Edits to a nanobody against a Pseudomonas DUF3077 domain-containing protein

Target, the DUF3077 domain-containing protein: MTDIAFLPEEAKQRWRDLTHAMAIMGLGHLARLYGQLEGYIMALLDFGRVTAPQGKQLLKAAADLFAQCRSEYLKHKQKPRRHIAGAVGERIEQSQRRSQRVC

Starting nanobody, numbered sequentially along the chain: QVQLVESGGGLVQPGGSLRLSCAASGFTISKEFMSWVRQAPGEGFEWVSSIFVTGSTIDGDSAKGRFTTSRDDAKNTLYLQMSNLQPEDTGVYYCATPGGEDITSPEITWGQGTQVTVSS

The two are predicted to dock like this:
Amino acid sequence: MTDIAFLPEEAKQRWRDLTHAMAIMGLGHLARLYGQLEGYIMALLDFGRVTAPQGKQLLKAAADLFAQCRSEYLKHKQKPRRHIAGAVGERIEQSQRRSQRVC
Amino acid sequence: QVQLVESGGGLVQPGGSLRLSCAASGFTISKEFMSWVRQAPGEGFEWVSSIFVTGSTIDGDSAKGRFTTSRDDAKNTLYLQMSNLQPEDTGVYYCATPGGEDITSPEITWGQGTQVTVSS
Repeated sequence: MTDIAFLPEEAKQRWRDLTHAMAIMGLGHLARLYGQLEGYIMALLDFGRVTAPQGKQLLKAAADLFAQCRSEYLKHKQKPRRHIAGAVGERIEQSQRRSQRVC
Repeated sequence: QVQLVESGGGLVQPGGSLRLSCAASGFTISKEFMSWVRQAPGEGFEWVSSIFVTGSTIDGDSAKGRFTTSRDDAKNTLYLQMSNLQPEDTGVYYCATPGGEDITSPEITWGQGTQVTVSS
């Protein structure tokens, strides 16, 4: 688990936005969003807003998330789901669990 | 406590239009990356569109040219305007926001969803 408490609040928000976009927008946008996150981290380094070790830590966390999201998206592409007509009608109908890890 | 309540779904004929609403409480929607997703019976979730904090939107392939995502910051409400609906658009539509405290392991919070049925 990566500790990012050292980031300014605006940087934390940008990280939150981009990492969630990577996790929800699918394989087709993943590389582009990762590039935006990587570029943002490089800007933090270039302008001295994080130390070199902190920048390295952030770059590793971003790369790990990219690999994780990519693996999850490819899992669905390489193993096409058989659609069983009428077989799966279960949904979250009540608010027992309205937050879920997506990658 | 974060809550999302989707509404505006219904039965519509092919070629028709619907406007979905997502009323948010417990947080300010203009400060979060927000998305619409949908789920057809027996399938996984499909990303429909997103709106960034800046107001910029990005649409999935199924939504391009037909759906428009917007928000009303005063009402803390996200919208999905759908036009030229087809049977393939049938499903439960959810709005989604980032959830959880651990930003290195993204979580998504969504509401109960609203049913959209496109049928002759």

All structures and binding effects described here were computed from predicted complexes, not measured.

Round 1. Nanobody Glu107, in CDR3, was changed to Tyr. It had hydrogen-bonded to target Ser99 and, through its backbone, His20, and lay against Gln100 and Arg101. Predicted affinity fell sharply. The nanobody shifted, and Tyr107 touched only Ser99 and Gln100, suggesting that the ring could not replace the glutamate's polar contacts.

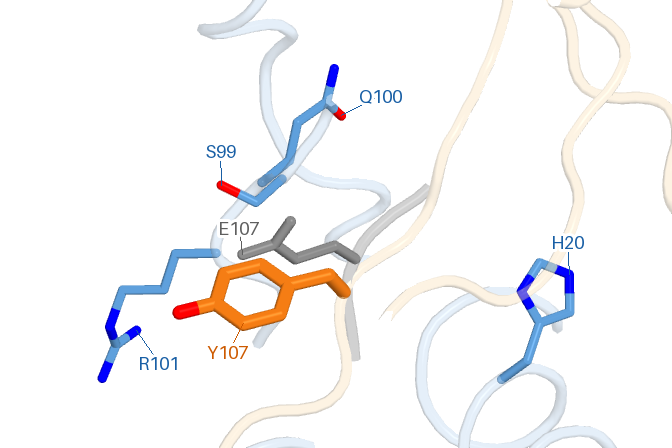
Glu107 to Tyr, with the old side chain in gray, the new one in orange and target His20, Ser99, Gln100 and Arg101 in blue. In every panel, a dashed line is a polar contact in that particular model; the discussion ignores those that don't recur across predictions.

Round 2. The edit was Glu32 to Asp, in CDR1, where the glutamate formed a salt bridge with target Arg16 but also sat near the like-charged Asp17. The variant ranked worse. In a shifted complex, Asp32 hydrogen-bonded to target Gln13. The shorter acid probably kept the repulsion from Asp17 without the compensating bridge.

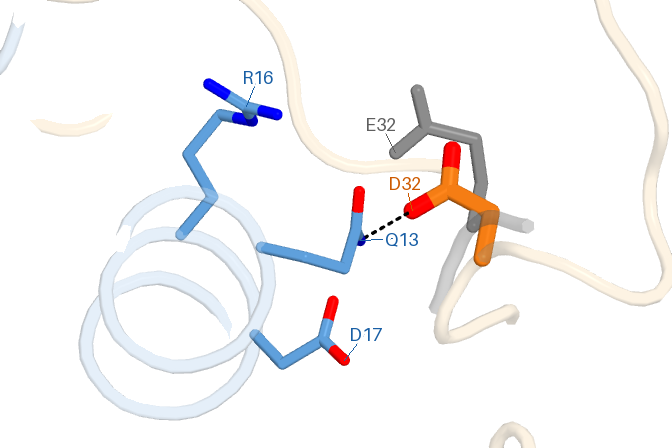
Glu32 to Asp, with target Gln13, Arg16 and Asp17.

Round 3. Glu32, again the partner of target Arg16, was changed to Gln. The ranking was about level with the incumbent, still the starting design. Gln32 rested against target Gln13. Removing the charge eliminated both the salt bridge and the repulsion from Asp17, and these effects may have cancelled.

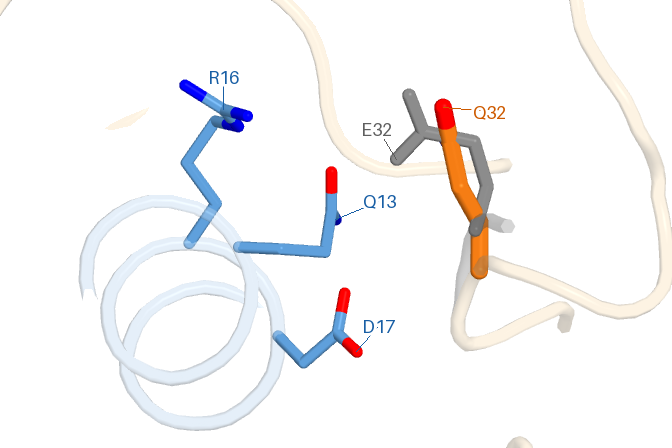
Glu32 to Gln, with target Gln13, Arg16 and Asp17.

Round 4. CDR3 Pro106 became Tyr. The proline had contacted target Thr19, His20, Ala23 and Leu65 and shared a backbone hydrogen bond with Val102. This edit was predicted to diminish binding greatly. Tyr106 gained a hydrogen bond to His20 but lost Leu65 and Val102, perhaps because its bulk disturbed the loop's fit.

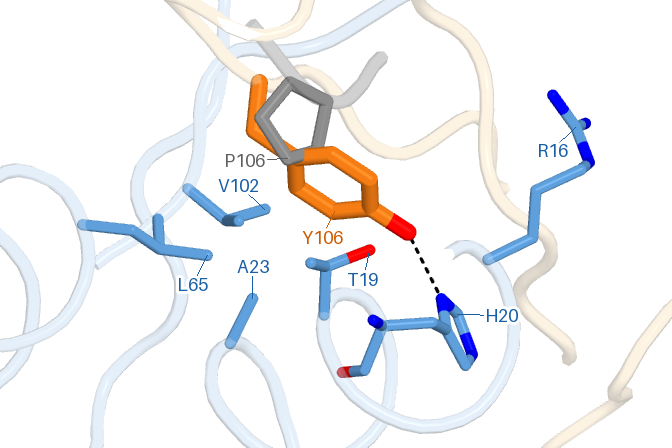
Pro106 to Tyr, with target Arg16, Thr19, His20, Ala23, Leu65 and Val102.

Round 5. The edit was Phe33 to Pro, in CDR1, where the aromatic ring had spanned target Asp17, His20, Ala21, Ile24 and Met25. The design ranked better and became the incumbent. Pro33 lay against Arg16, Asp17 and His20, and the nanobody resettled so that its Ser35 hydrogen-bonded to His20 and touched Ile24. The compact, rigid residue may have allowed a better seating on this helix.

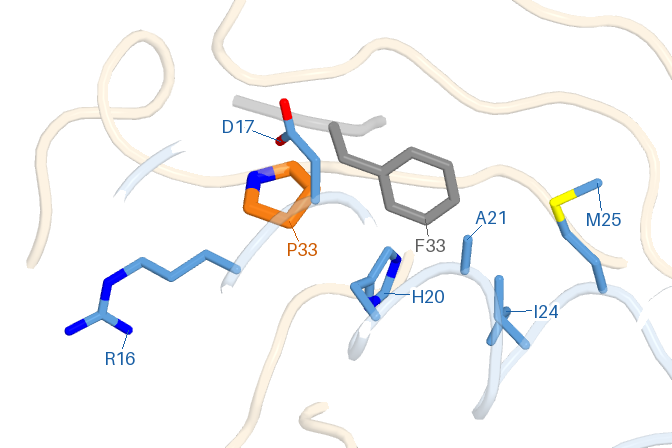
Phe33 to Pro, with target Arg16, Asp17, His20, Ala21, Ile24 and Met25.

Round 6. Ser35 to Asp was combined with Ile103 to Thr and Ile108 to Thr. Ser35 had engaged target His20 and Ile24; in CDR3, Ile103 had touched Thr2, Ile4, Trp15 and Ala61, and Ile108 had touched Ile24. Predicted affinity dropped steeply. The nanobody docked differently, with Asp35 paired to target Arg70 and the threonines making little or no contact. Added polarity at largely nonpolar sites was a plausible cause, though no edit was isolated.

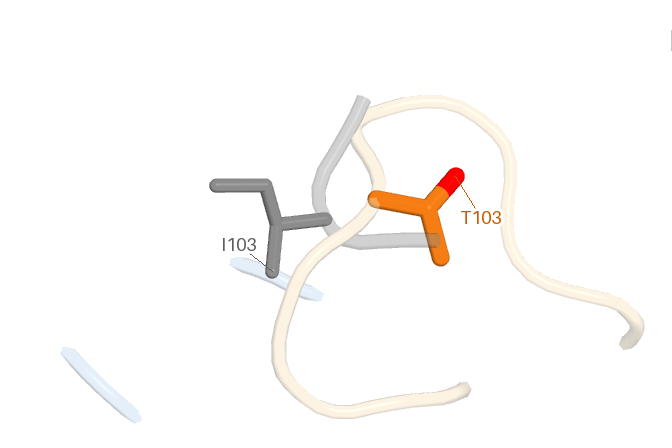
Ile103 to Thr, with the old binder laid onto the new pose and no target residue close enough to draw.

Round 7. CDR3 Gly99, which had no consistent target contact, became Thr. The ranking hardly moved. Although the nanobody shifted, Thr99 only grazed target Arg16 and apparently added little.

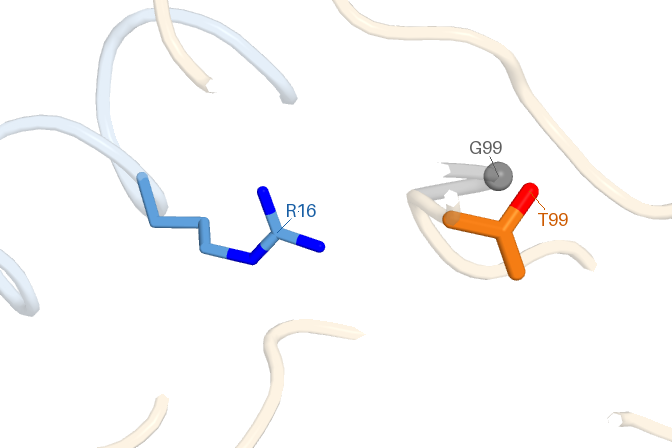
Gly99 to Thr near target Arg16, with the old binder laid onto the new pose.

Round 8. CDR3 received Pro98 to Val, Thr104 to Ala and Ile108 to Thr. The old residues had touched target His20, Ala61 and Ile24, respectively. The variant ranked far worse. In the shifted complex, Val98 met His20, Ala23, Ile24 and Val102, Ala104 brushed Gln68, and Thr108 made a backbone hydrogen bond with Gln100. These contacts did not explain the decline.

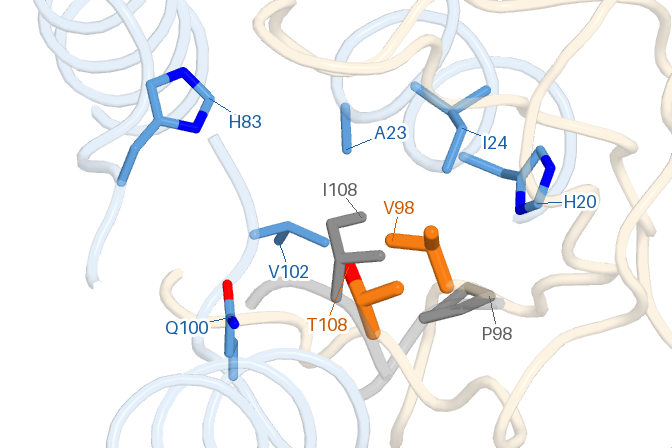
Ile108 to Thr and Pro98 to Val, with target residues including His20, Ala23, Ile24, Gln100 and Val102.

Round 9. CDR2 Phe52, which lay against target Asp17 and Ala21, was changed to Leu. Predicted affinity fell. Leu52 kept Asp17 but no longer reached Ala21, so it probably covered less of the helix while adding no polar interaction in return.

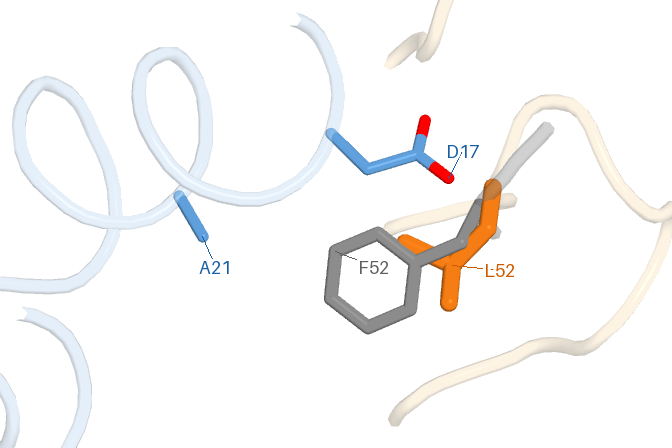
Phe52 to Leu, with target Asp17 and Ala21.

Round 10. The edit was Thr54 to Val, at a CDR2 position that only skimmed target Asp17. Predicted binding was essentially unchanged. Val54 made no lasting contact, consistent with a peripheral position.

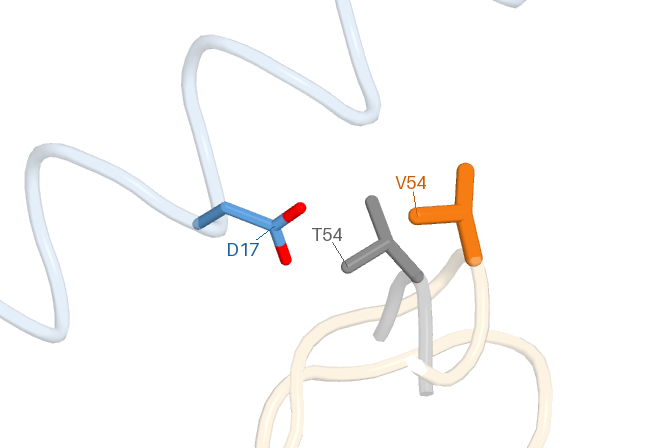
Thr54 to Val, with target Asp17.

Round 11. Nanobody Ser35, hydrogen-bonded to target His20 and touching Ile24, became Asn. The design ranked far below the incumbent. Asn35 still bonded to His20, but in a different docking arrangement that placed it against target Ile84. The original site may have had room for only a small side chain, which would also fit the Asp variant of round 6.

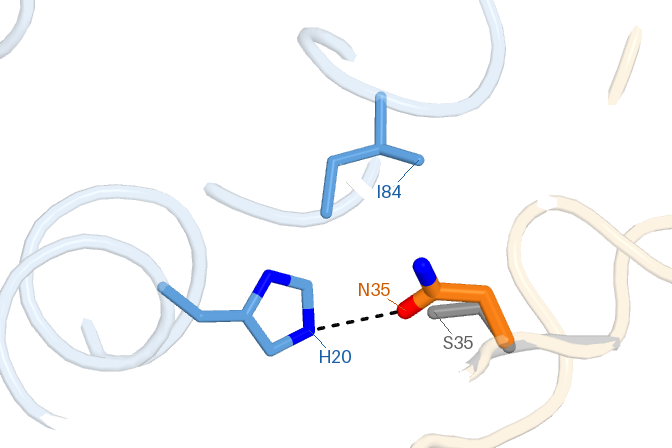
Ser35 to Asn near target His20 and Ile84, with the old binder laid onto the new pose.

Round 12. Nanobody Pro33, seated against target Arg16, Asp17 and His20, became Ile. The edit was predicted to diminish binding. Ile33 kept His20 and added a backbone hydrogen bond to Asp17, but lost Arg16, and the accompanying shift separated nanobody Ser35 from target Ile24. Like the original Phe, Ile may have been too bulky for the seating that proline allowed.

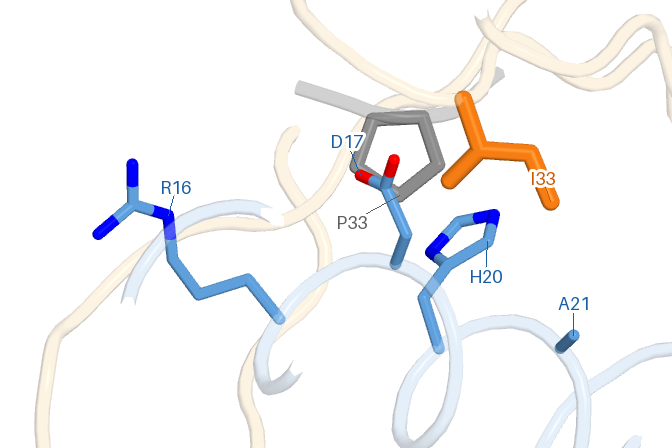
Pro33 to Ile, with target Arg16, Asp17, His20 and Ala21.

Round 13. Nanobody Pro106, now touching only target Leu65, was changed to Thr. The two designs ranked about equally. After a shift, Thr106 lay against target Cys103. A small replacement thus seemed tolerable, unlike the large Tyr of round 4, although the background design differed.

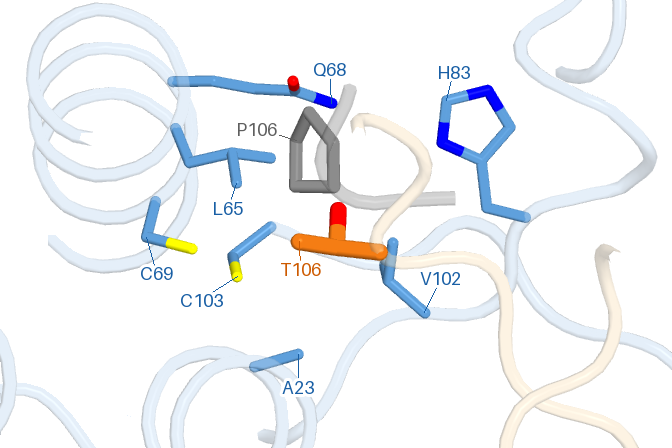
Pro106 to Thr, with target residues including Leu65, Val102 and Cys103.

Round 14. The edits were Pro33 to Asp, Glu107 to Asp and Ile108 to Lys. Pro33 had contacted target Arg16, Asp17 and His20, and Ile108 had touched Ile24; Glu107 no longer had a stable partner. Predicted affinity declined. The nanobody bound in another orientation, with Asp33 hydrogen-bonded to target Gln78 and neither Asp107 nor Lys108 engaged. Placing charges beside Asp17 and the nonpolar Ile24 may have disfavored the earlier arrangement.

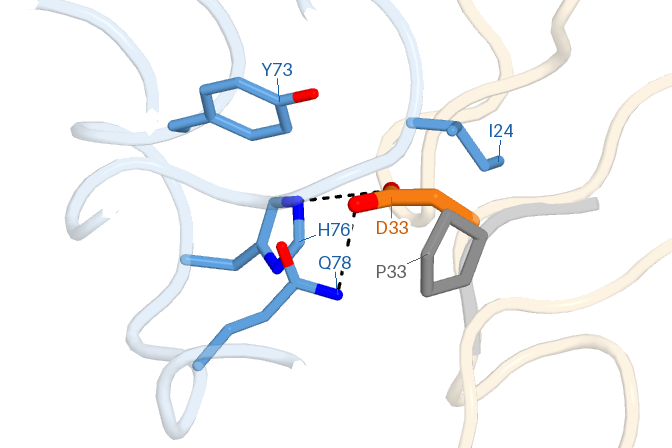
Pro33 to Asp near target Ile24, Tyr73, His76 and Gln78, with the old binder laid onto the new pose.

Round 15. Phe52 to Glu and Val53 to Thr, in CDR2, were combined with Asp102 to Tyr, in CDR3. Phe52 had touched target Asp17 and Ala21, Val53 had touched Gln13 and made a backbone hydrogen bond to Asp17, and Asp102 had merely grazed Thr2. The set was predicted to boost binding and was carried forward as the incumbent. In the shifted complex, Glu52 formed a salt bridge with target Arg14 despite lying near Asp17, and Thr53 added a side-chain hydrogen bond to Asp17. Tyr102 lay against Thr19 and His20, hydrogen-bonding to His20 and, through its backbone, Trp15. Each edit plausibly improved the polar match to the helix, but their contributions could not be separated.

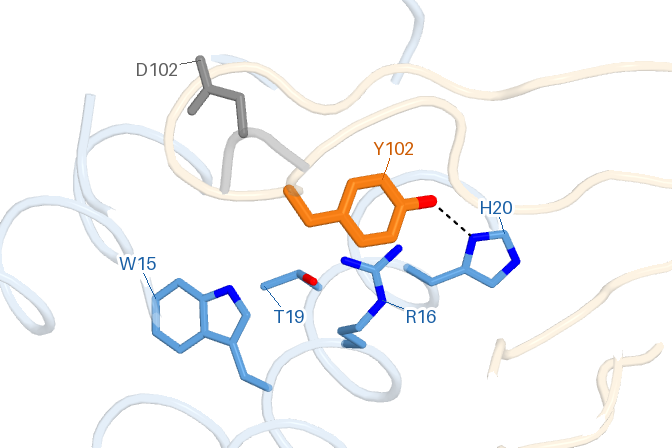
Asp102 to Tyr near target Trp15, Arg16, Thr19 and His20, with the old binder laid onto the new pose.

Round 16. Nanobody Gly99, now in faint contact with target Ser99, became Asp. Predicted affinity held steady. Asp99 hydrogen-bonded to Ser99 while nanobody Thr109 lost its bond to that residue, an apparently even exchange.

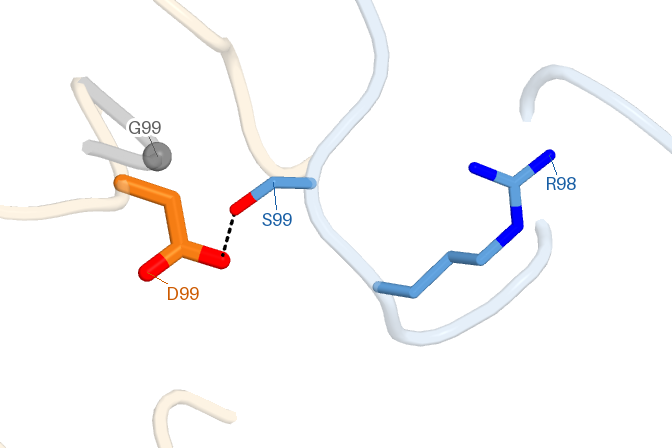
Gly99 to Asp, with target Arg98 and Ser99.

Round 17. CDR3 received Pro98 to Thr, Tyr102 to Trp and Ile108 to Ala. Pro98 had touched target His20, Tyr102 had engaged Trp15, Thr19 and His20, and Ile108 had touched Val102 and shared a backbone hydrogen bond with Gln100. The variant ranked worse. The nanobody moved: Thr98 hydrogen-bonded to His20, but Trp102 lay against Ala23, Gln68, Cys69 and Glu72, and Ala108 only brushed Arg91. Losing the Tyr102 and Ile108 contacts may have outweighed the gains.

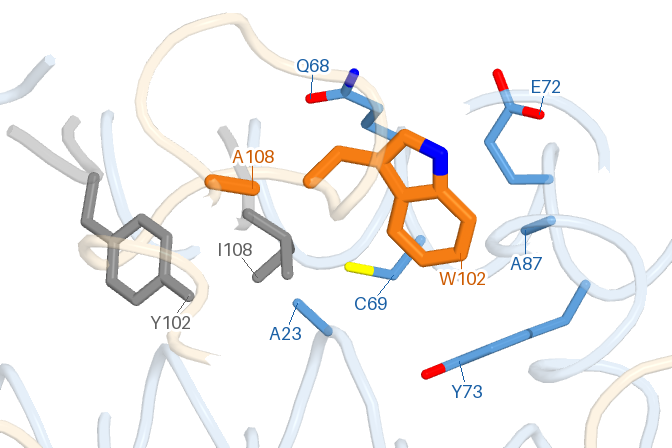
Tyr102 to Trp and Ile108 to Ala, with target residues including Ala23, Gln68, Cys69 and Glu72 and the old binder laid onto the new pose.

Round 18. The edits were Pro33 to Thr, Tyr102 to Lys and Ser105 to Pro. Pro33 and Tyr102 had both contacted the target helix around His20, and Ser105 had hydrogen-bonded to target Arg101. Predicted affinity fell markedly. Thr33 bonded to Asp17, Lys102 skimmed Trp15 and the target's N-terminus, and Pro105 touched Arg101 without a hydrogen bond. The shift also broke the nanobody's Glu52 bridge to Arg14 and its Ser35 and Val37 contacts with Ile24, suggesting that the edits together unseated it from the helix.

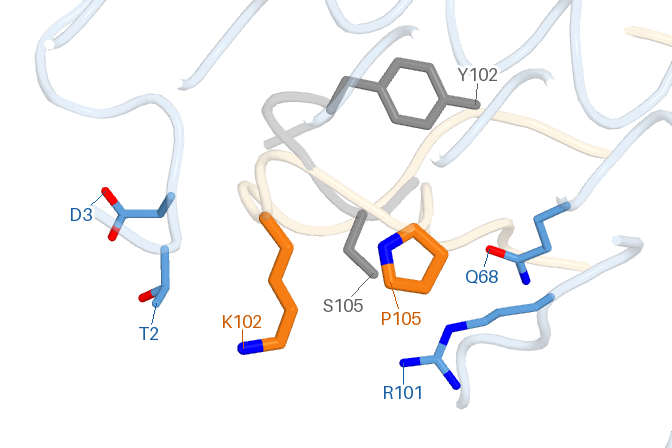
Tyr102 to Lys and Ser105 to Pro, with target Thr2, Asp3, Gln68 and Arg101 and the old binder laid onto the new pose.

Round 19. Nanobody Ser105, hydrogen-bonded to target Arg101, was changed to Gly. The ranking stayed much the same. Gly105 only grazed Gln68 and Arg101, implying that the serine's bond contributed little.

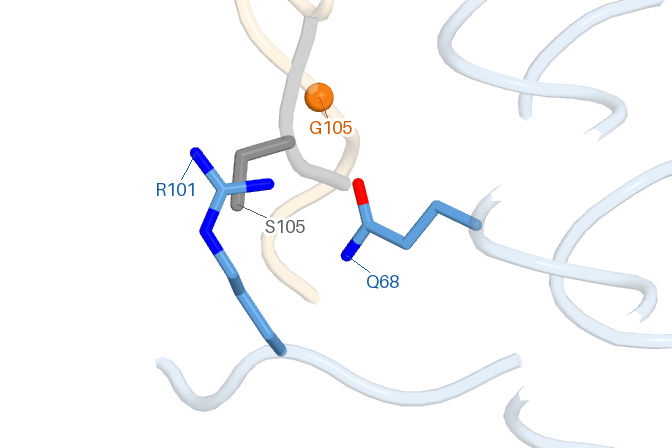
Ser105 to Gly, with target Gln68 and Arg101.

The best design was the incumbent from round 15, carrying Phe33 to Pro, Phe52 to Glu, Val53 to Thr and Asp102 to Tyr. It ranked far better than the start, and its interface was predicted with confidence.

Final nanobody: QVQLVESGGGLVQPGGSLRLSCAASGFTISKEPMSWVRQAPGEGFEWVSSIETTGSTIDGDSAKGRFTTSRDDAKNTLYLQMSNLQPEDTGVYYCATPGGEYITSPEITWGQGTQVTVSS

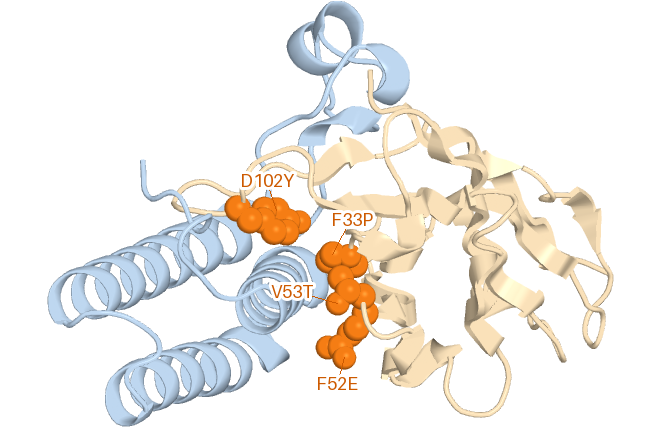
The final complex, with the target in pale blue, the nanobody in pale orange and side chains that differ from the start as orange spheres.

The predictions favored a binder centered on the target helix from Arg14 to Met25. At its charged end, they favored compact Pro33 against Arg16, Asp17 and His20, and Glu or Gln rather than Asp at nanobody position 32. Glu52 facing Arg14, Thr53 bonding to Asp17 and Tyr102 engaging Trp15, Thr19 and His20 were favored as a set. Small, polar Ser35 suited His20, while the nanobody's hydrophobic Val37, Trp47 and Trp110 covered Ile24. In CDR3, Ile103 met the target's N-terminus and Ile108 its C-terminal tail; replacements ranked worse, though they were tested only alongside other edits.

Nanobody positions 54, 99 and 105 tolerated the single edits tried, as did position 106 with Thr. The predictions argued against larger side chains at 33 and 35, Leu at 52, Tyr at 106 or 107 in the starting design, and combinations that removed Tyr102.